Reshaping a nanobody against a Timonella senegalensis GTPase

The target is an EF-Tu/IF-2/RF-3 family GTPase from Timonella senegalensis, possibly a single domain of it: MGWFTRRKAEAPTVPGVPFVFLVEDLFIITGRGQVFTGKVESGTIAVGQRVNVNVSGHNFPAVVSGLEKFAEKATAASAGEVVGVLLKGLDPEAVPRVTLGSDNYIDASAIKNIQITQA

The binder starts as this nanobody, numbered sequentially rather than by an antibody scheme: QVQLVESGGGLVQAGGSLRLSCTASGRTVNIYSMAWFRQAPGKEREFLATVGASGSTTYYMDSVKGRFTISRDKGKNTVYLQMDSLKPEDTAVYYCTARIVGELTFGYWGQGTQVTVSS

Folding the sequences together gives this model.
Amino acid sequence: MGWFTRRKAEAPTVPGVPFVFLVEDLFIITGRGQVFTGKVESGTIAVGQRVNVNVSGHNFPAVVSGLEKFAEKATAASAGEVVGVLLKGLDPEAVPRVTLGSDNYIDASAIKNIQITQA
Amino acid sequence: QVQLVESGGGLVQAGGSLRLSCTASGRTVNIYSMAWFRQAPGKEREFLATVGASGSTTYYMDSVKGRFTISRDKGKNTVYLQMDSLKPEDTAVYYCTARIVGELTFGYWGQGTQVTVSS
């Protein structure tokens, strides 16, 4: 008989505290990935947290891999703060697109409807 | 087409400050965000900071946070980079760039302006 507590070497478990992050812009930095910039509307978003990226009512899972505040690197951000969010594991299909002629573009109007919330 | 012209580069002593400007022309109504990159001799081009269409959503790389400030005149096609507490390692060609609506990456680039920081 026996049991034991096992802890992963990666990010800590974050309690189920609701948060809402409102996305204002989305761009790619070569070698770093997609950056979602916007404002924390409520609660607290933190590095290591499992999240849902809501795009027009569809949820796409991801993990927060980084946060960047204006003046400093951060592991968390609270309501009222403007930050950049780095995500890992996000399905490429989460990015809203439109076709204009033969070209396929990011739907900029839909970017502002993207929300990131606790999974 | 968007054309970008940088200005304000020059020689400055370590610890000093310099303000770069970049003015966009052409089809500027399509510009969604603007950014600064730099390239030191023998190094790859490095993203520094970006500002969104509203002028209020910004994102910075760790290496320049707290020292560099990106800003954008609302209603104008000019972006600025205020560089404070300059170090010799900030010596580089600084490039202004723009991203248009629908694109995730920066596709329009200026010719660059040289910044040299002496010790």

The target site is mostly strands and loops, mixing hydrophobic residues (Phe27, Ile28, Phe70, Tyr105) with charged ones (Asp25, Arg32, Glu68). Every structure and outcome here is computed, and none reflects a measured affinity. Each mutant is compared with the parent sequence, the best design so far. Initially that is the starting nanobody, which has no reliable placement on the target.

How would you characterise the binding outcome of p.Gly52Tyr, p.Ala53Leu and p.Thr57Ser, all in the binder's CDR2 loop?

Prediction: Impaired binding. Neither design docks convincingly, so contacts cannot explain the difference.

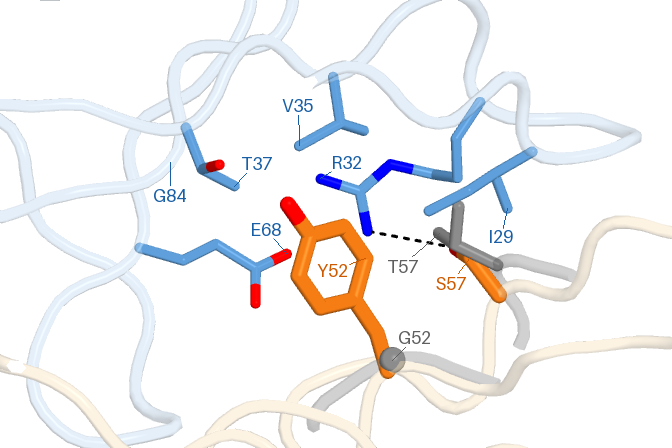
Replacements p.Thr57Ser and p.Gly52Tyr, with the old binder overlaid on the new pose, old side chains gray, new ones orange, and target residues including Val35 and Thr37 blue. Each close-up shows one of several predicted models, with close polar atoms joined by dashes; some don't hold up in repeat predictions, and the text doesn't count them.

Is there any binding penalty from p.Tyr32Val, p.Gly52Thr and p.Gly102Met, one in each CDR?

Prediction: Yes, a penalty. The placement is still uncertain, and the starting nanobody remains the parent sequence.

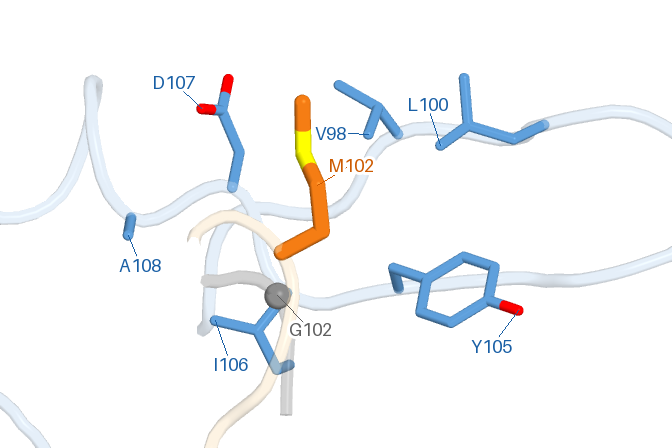
Replacement p.Gly102Met with target Tyr105, Ile106 and Ala108.

Does p.Tyr32Asn in CDR1, with p.Ala53Leu and p.Gly55Ser in CDR2, favour binding or disfavour it?

Prediction: Favours it, and all three are kept. A credible pose appears, in which binder Asn32 grazes target Asp25 and the other two make no lasting contact. So little contact leaves the gain unexplained.

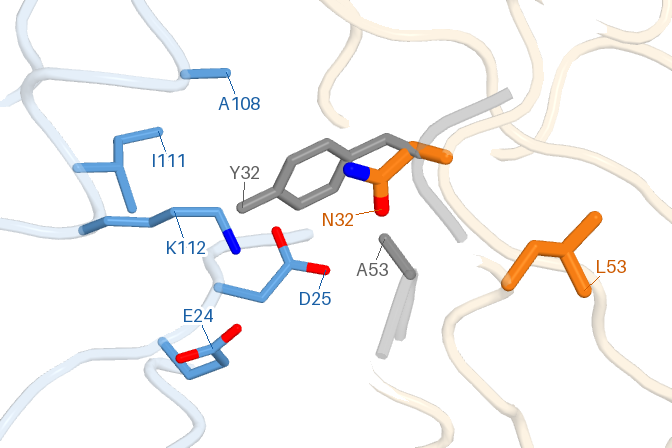
Replacements p.Tyr32Asn and p.Ala53Leu with target Glu24, Asp25 and Ile111.

Binder Gly52 has no consistent contact in this pose. What is the binding outcome of p.Gly52Tyr alone?

Prediction: Greatly impaired binding. The pose becomes unreliable, perhaps because the loop, as it stands, cannot accommodate a large ring.

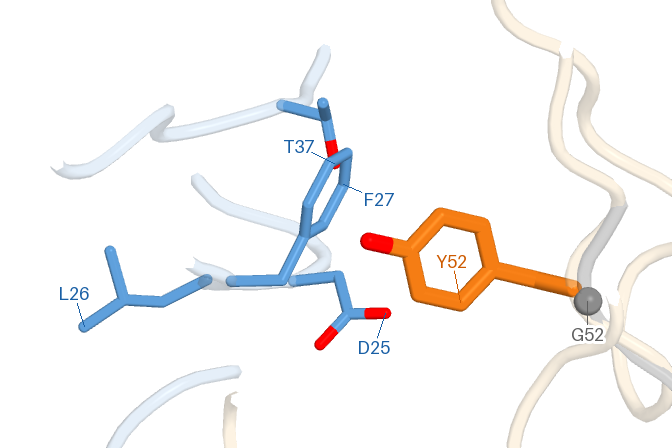
Replacement p.Gly52Tyr overlaid on the earlier pose, with target Asp25, Phe27 and Thr37.

Binder Thr57 only brushes target Val82, as CDR3's Glu103 does target Tyr105. Any binding penalty from combining p.Gly52Tyr, p.Thr57Trp and p.Glu103Gln?

Prediction: None; it's a bonus, and this becomes the parent sequence. The pose shifts. Binder Tyr52 lies against target Phe27 and hydrogen-bonds to Asp25 and Thr37. Binder Trp57 covers target Phe27, Thr37, Phe70, Val82 and Gly84, and bonds to the Glu68 backbone. Binder Gln103 rests on target Tyr105 and hydrogen-bonds to it.

Elsewhere, binder Asn32 gains a hydrogen bond to target Asp25, and binder Thr58 pairs backbones with target Ala71. Binder Tyr59 leaves target Phe27, Val35 and Thr37 to bond with Arg32. The shift may be what lets the tyrosine at 52 fit, though no replacement earns the credit alone.

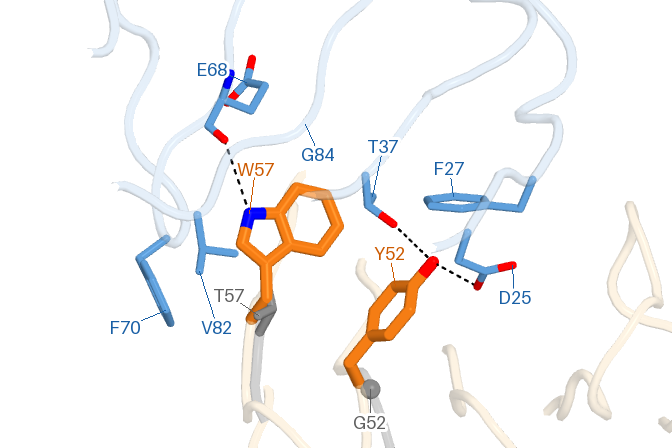
Replacements p.Thr57Trp and p.Gly52Tyr with target Asp25, Phe27 and Phe70, the old binder overlaid on the new pose.

Binder Asn32, Trp57 and Thr58 now engage target Asp25, the Phe27 patch and Ala71, respectively. Do p.Asn32Phe, p.Trp57Arg and p.Thr58Arg favour binding or disfavour it?

Prediction: They strongly disfavour it, leaving no dependable pose. Plausibly, arginine suits the largely hydrophobic patch poorly, and phenylalanine cannot supply asparagine's hydrogen bond.

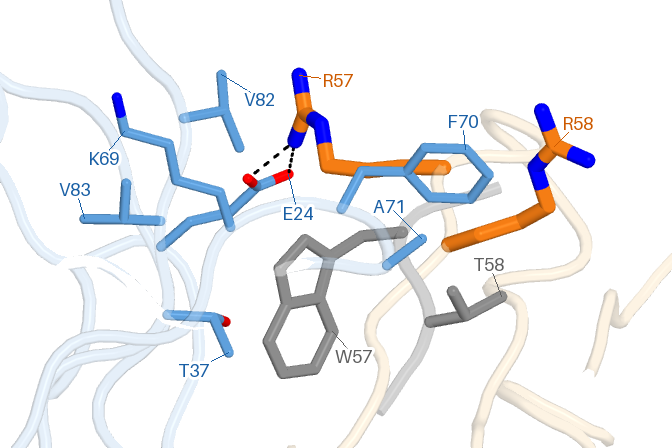
Replacements p.Trp57Arg and p.Thr58Arg with target Phe70, Ala71 and Val82.

CDR3's Leu104 nestles among target Leu26, Ile28, Arg97, Asn104, Tyr105 and Ile106, pairing backbones with Ile28 and Asn104. Binder Ser56 skims target Phe70, while binder Gly107 has no regular partner. How does binding fare with p.Ser56Val, p.Leu104Trp and p.Gly107Asn?

Prediction: It is greatly impaired, and the placement becomes doubtful. Tryptophan may overfill the leucine's niche, although the other replacements could contribute.

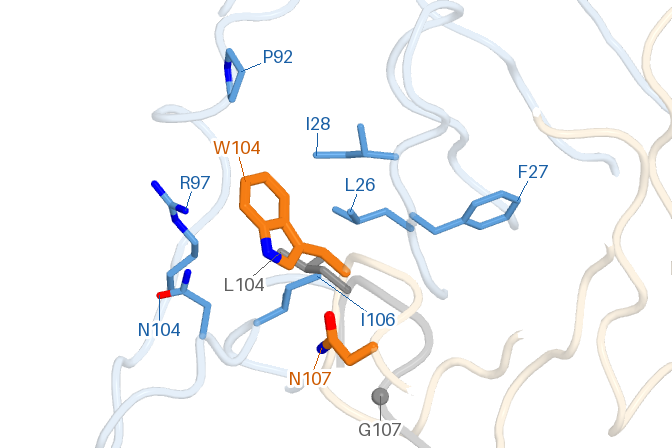
Replacements p.Leu104Trp and p.Gly107Asn with target Leu26, Ile28 and Arg97.

Any binding penalty from p.Leu104Phe alone, in that same niche?

Prediction: Yes, a large one, with no settled pose. Hydrophobicity is apparently not enough: a flat ring may fit badly and disturb the backbone pairing.

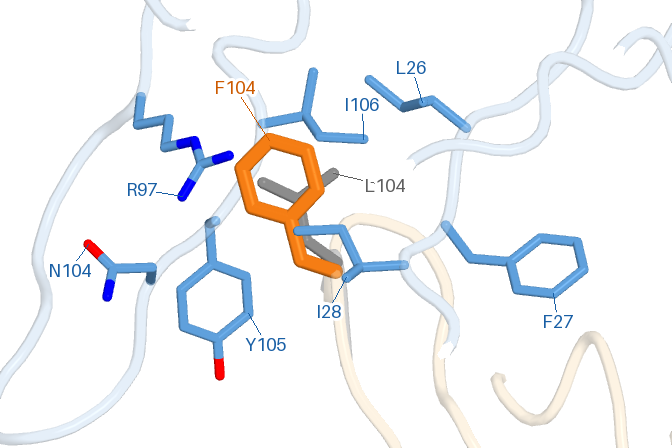
Replacement p.Leu104Phe with target Leu26, Ile28 and Ile106.

Binder Arg99 forms a salt bridge with target Asp25, bonds to the Leu26 backbone and leans on Phe27. Binder Gly102 pairs backbones with target Ile106. Do p.Arg99Ala, p.Gly102Ser and p.Leu104Gly favour binding or disfavour it?

Prediction: They strongly disfavour it. No clear pose survives, probably because the salt bridge and the leucine's packing disappear together.

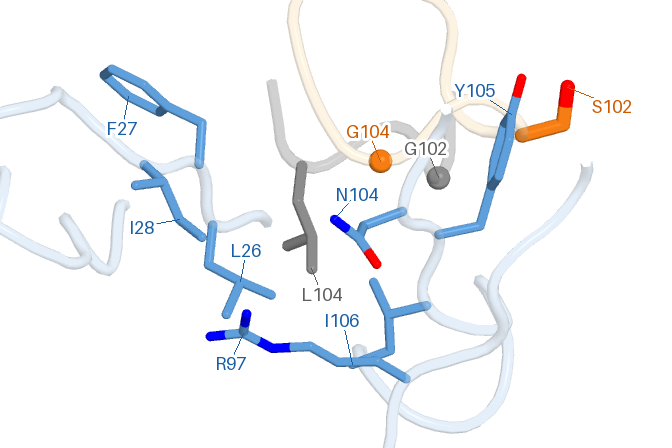
Replacements p.Leu104Gly and p.Gly102Ser overlaid on the earlier pose, with target Ile28 and Ile106.

Binder Tyr59 contacts target Ile29, Glu68 and Arg32, while binder Trp57 and Arg99 both meet target Phe27. How would you characterise the outcome of p.Trp57Lys, p.Tyr59Met and p.Arg99Lys?

Prediction: Greatly impaired binding, without a trustworthy pose. Lost aromatic surface is a likely cause, and lysine may not reproduce arginine's hydrogen bonding despite sharing its charge.

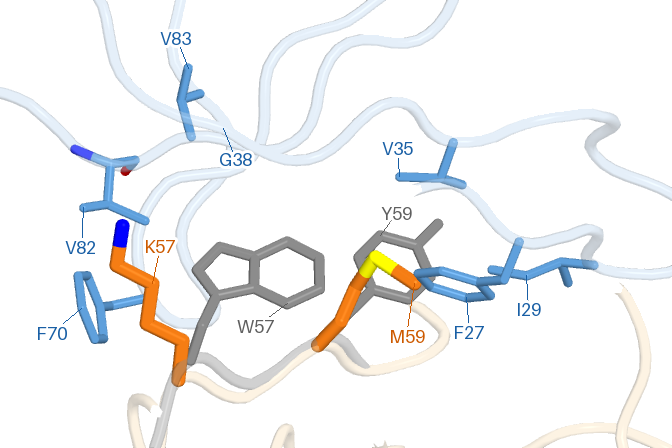
Replacements p.Trp57Lys and p.Tyr59Met overlaid on the earlier pose, with target Phe27, Ile29 and Phe70.

Binder Tyr52 bonds to target Asp25 and Thr37, beside the patch under binder Trp57, and CDR3's Ile100 rests on target Tyr105. Any binding penalty from p.Tyr52Phe, p.Trp57Tyr and p.Ile100Glu?

Prediction: Yes, a heavy one, and the docking turns uncertain. The missing hydroxyl, the smaller ring or the new charge at a hydrophobic contact could each be responsible.

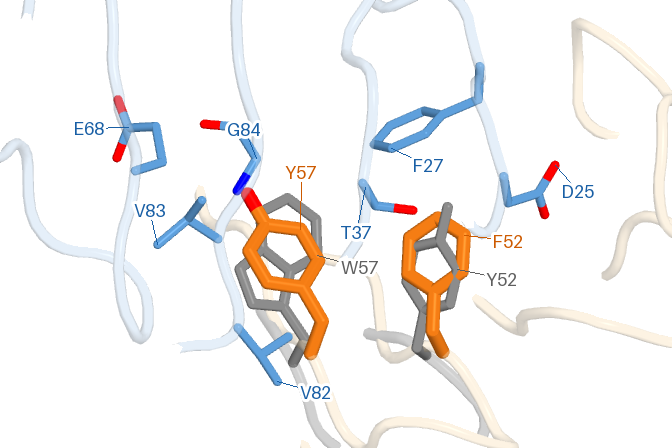
Replacements p.Trp57Tyr and p.Tyr52Phe with target Asp25, Phe27 and Thr37.

Binder Gln103 both touches and hydrogen-bonds to target Tyr105. Does p.Gln103Phe favour binding or disfavour it?

Prediction: Disfavours it. The ring meets target Leu100, Asp103 and Tyr105, and binder Lys65 gains a salt bridge to target Glu68. However, glutamine's hydrogen bond goes, as does the one from binder Arg99 to target Leu26, and these losses seem to outweigh the gains.

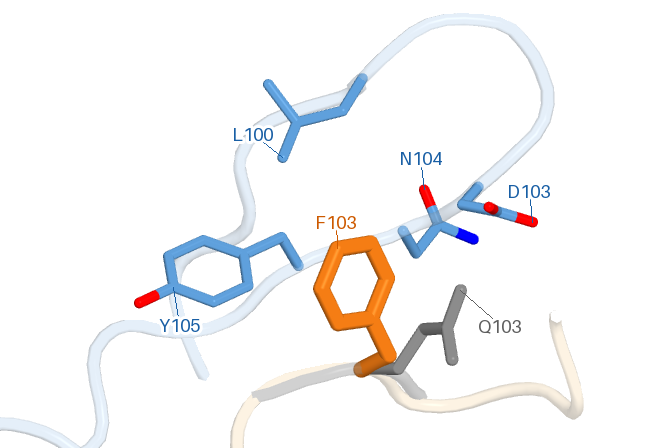
Replacement p.Gln103Phe with target Leu100, Asp103 and Tyr105.

In the parent sequence, Ser56 still skims target Phe70, Arg99 pairs with target Asp25, and Leu104 fills its niche. What is the binding outcome of p.Ser56Gly, p.Arg99Gly and p.Leu104Ile?

Prediction: Greatly impaired binding, with no convincing placement. Removing the salt bridge probably hurts, and isoleucine's branch beside the backbone may fit poorly.

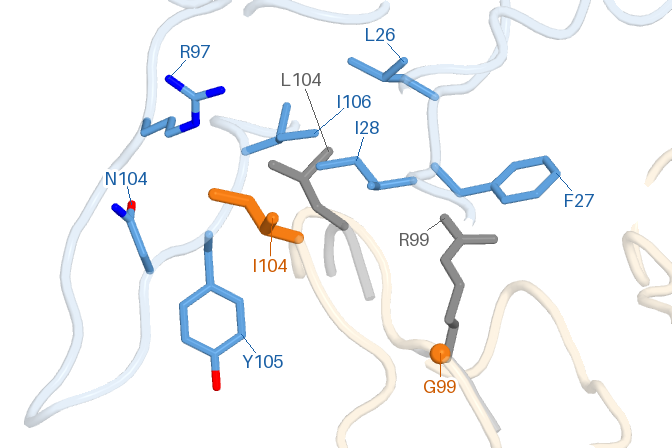
Replacements p.Leu104Ile and p.Arg99Gly with target Leu26, Phe27 and Ile28.

Any binding penalty from p.Ser56Gly alone, next to target Phe70?

Prediction: None; it's a bonus, and it is carried forward. Glycine touches target Phe70 just as lightly, so contacts offer no explanation, though it may let CDR2 turn more easily. The previous mutant's loss thus points to its CDR3 replacements.

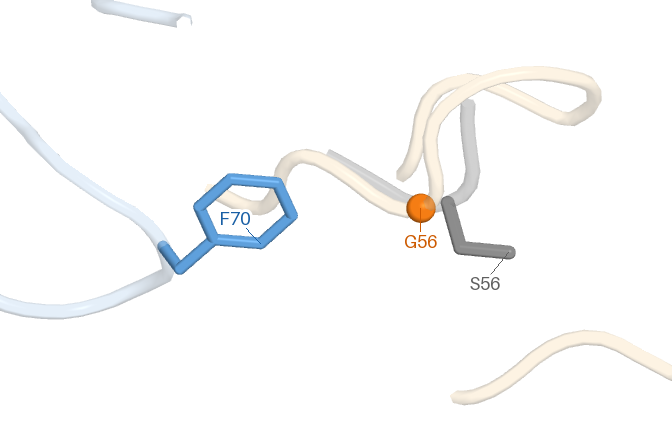
Replacement p.Ser56Gly with target Phe70.

Binder Gly56, Gln103 and Leu104 sit by target Phe70, Tyr105 and Ile28, respectively. Do p.Gly56Asp, p.Gln103Arg and p.Leu104Phe favour binding or disfavour it?

Prediction: They strongly disfavour it, and the pose is unresolved. Phenylalanine at 104 is damaging alone in an earlier mutant, so this says little about the two new charges.

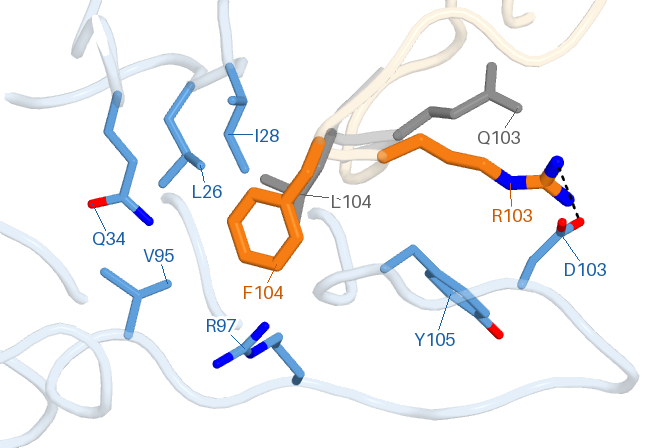
Replacements p.Leu104Phe and p.Gln103Arg with target Ile28, Arg97 and Tyr105.

Binder Tyr59 hydrogen-bonds to target Arg32. In CDR3, Val101 only grazes target Glu24, Asp25 and Ile111, and binder Thr105 grazes target Asn104. How does binding fare with p.Tyr59Phe, p.Val101Leu and p.Thr105Asn?

Prediction: It improves, and all three are kept. Binder Phe59 gives up the hydrogen bond but lies against target Ile29, Arg32 and Glu68. Binder Leu101 presses on target Asp25, Ala108 and Ile111, while binder Asn105 makes only glancing contacts. Leucine's longer reach is a plausible contributor, but no mutant isolates it.

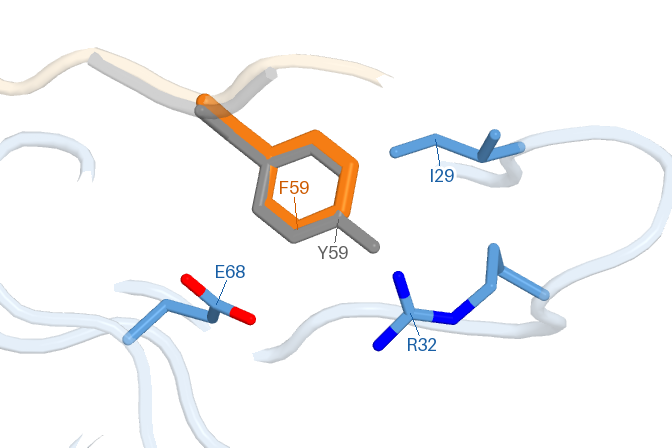
Replacement p.Tyr59Phe with target Ile29, Arg32 and Glu68.

This mutant is the best design overall, predicted to bind far better than the start, with moderate confidence in its modelled interface: QVQLVESGGGLVQAGGSLRLSCTASGRTVNINSMAWFRQAPGKEREFLATVYLSSGWTFYMDSVKGRFTISRDKGKNTVYLQMDSLKPEDTAVYYCTARILGQLNFGYWGQGTQVTVSS

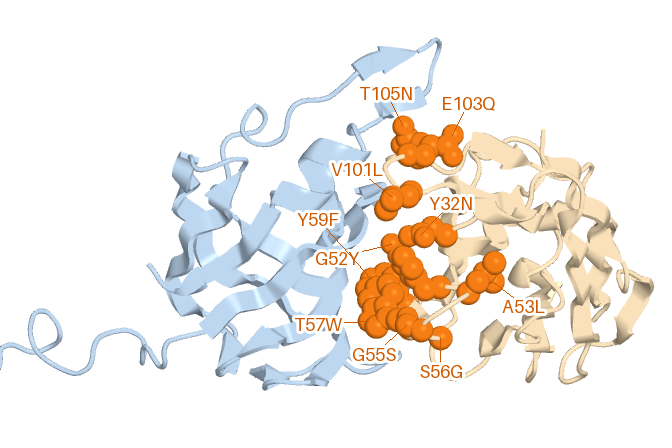
The whole final complex, with the target pale blue, the binder pale orange and side chains that differ from the start as orange spheres.

So what does this target want? In CDR2, the predictions favour aromatic side chains over the surface around target Phe27: a tyrosine at binder position 52 that can hydrogen-bond to target Asp25 and Thr37, together with a broad tryptophan at binder position 57. They also favour glycine at binder position 56, and accept a ring without a hydroxyl at 59.

In CDR3, they favour Arg99 facing target Asp25, and Ile100 and a hydrogen-bonding Gln103 against target Tyr105. Binder Leu101 adds packing, binder Gly102 and Leu104 pair with the target's backbone, and the Leu104 side chain tucks in by target Leu26 and Ile28.

The predictions argue against phenylalanine at binder positions 103 and 104, and against introducing Tyr52 by itself. Less directly, because the evidence comes from combined replacements, they also discourage a positive charge at 57, any substitute tried for Arg99, and the other alternatives tried for Leu104.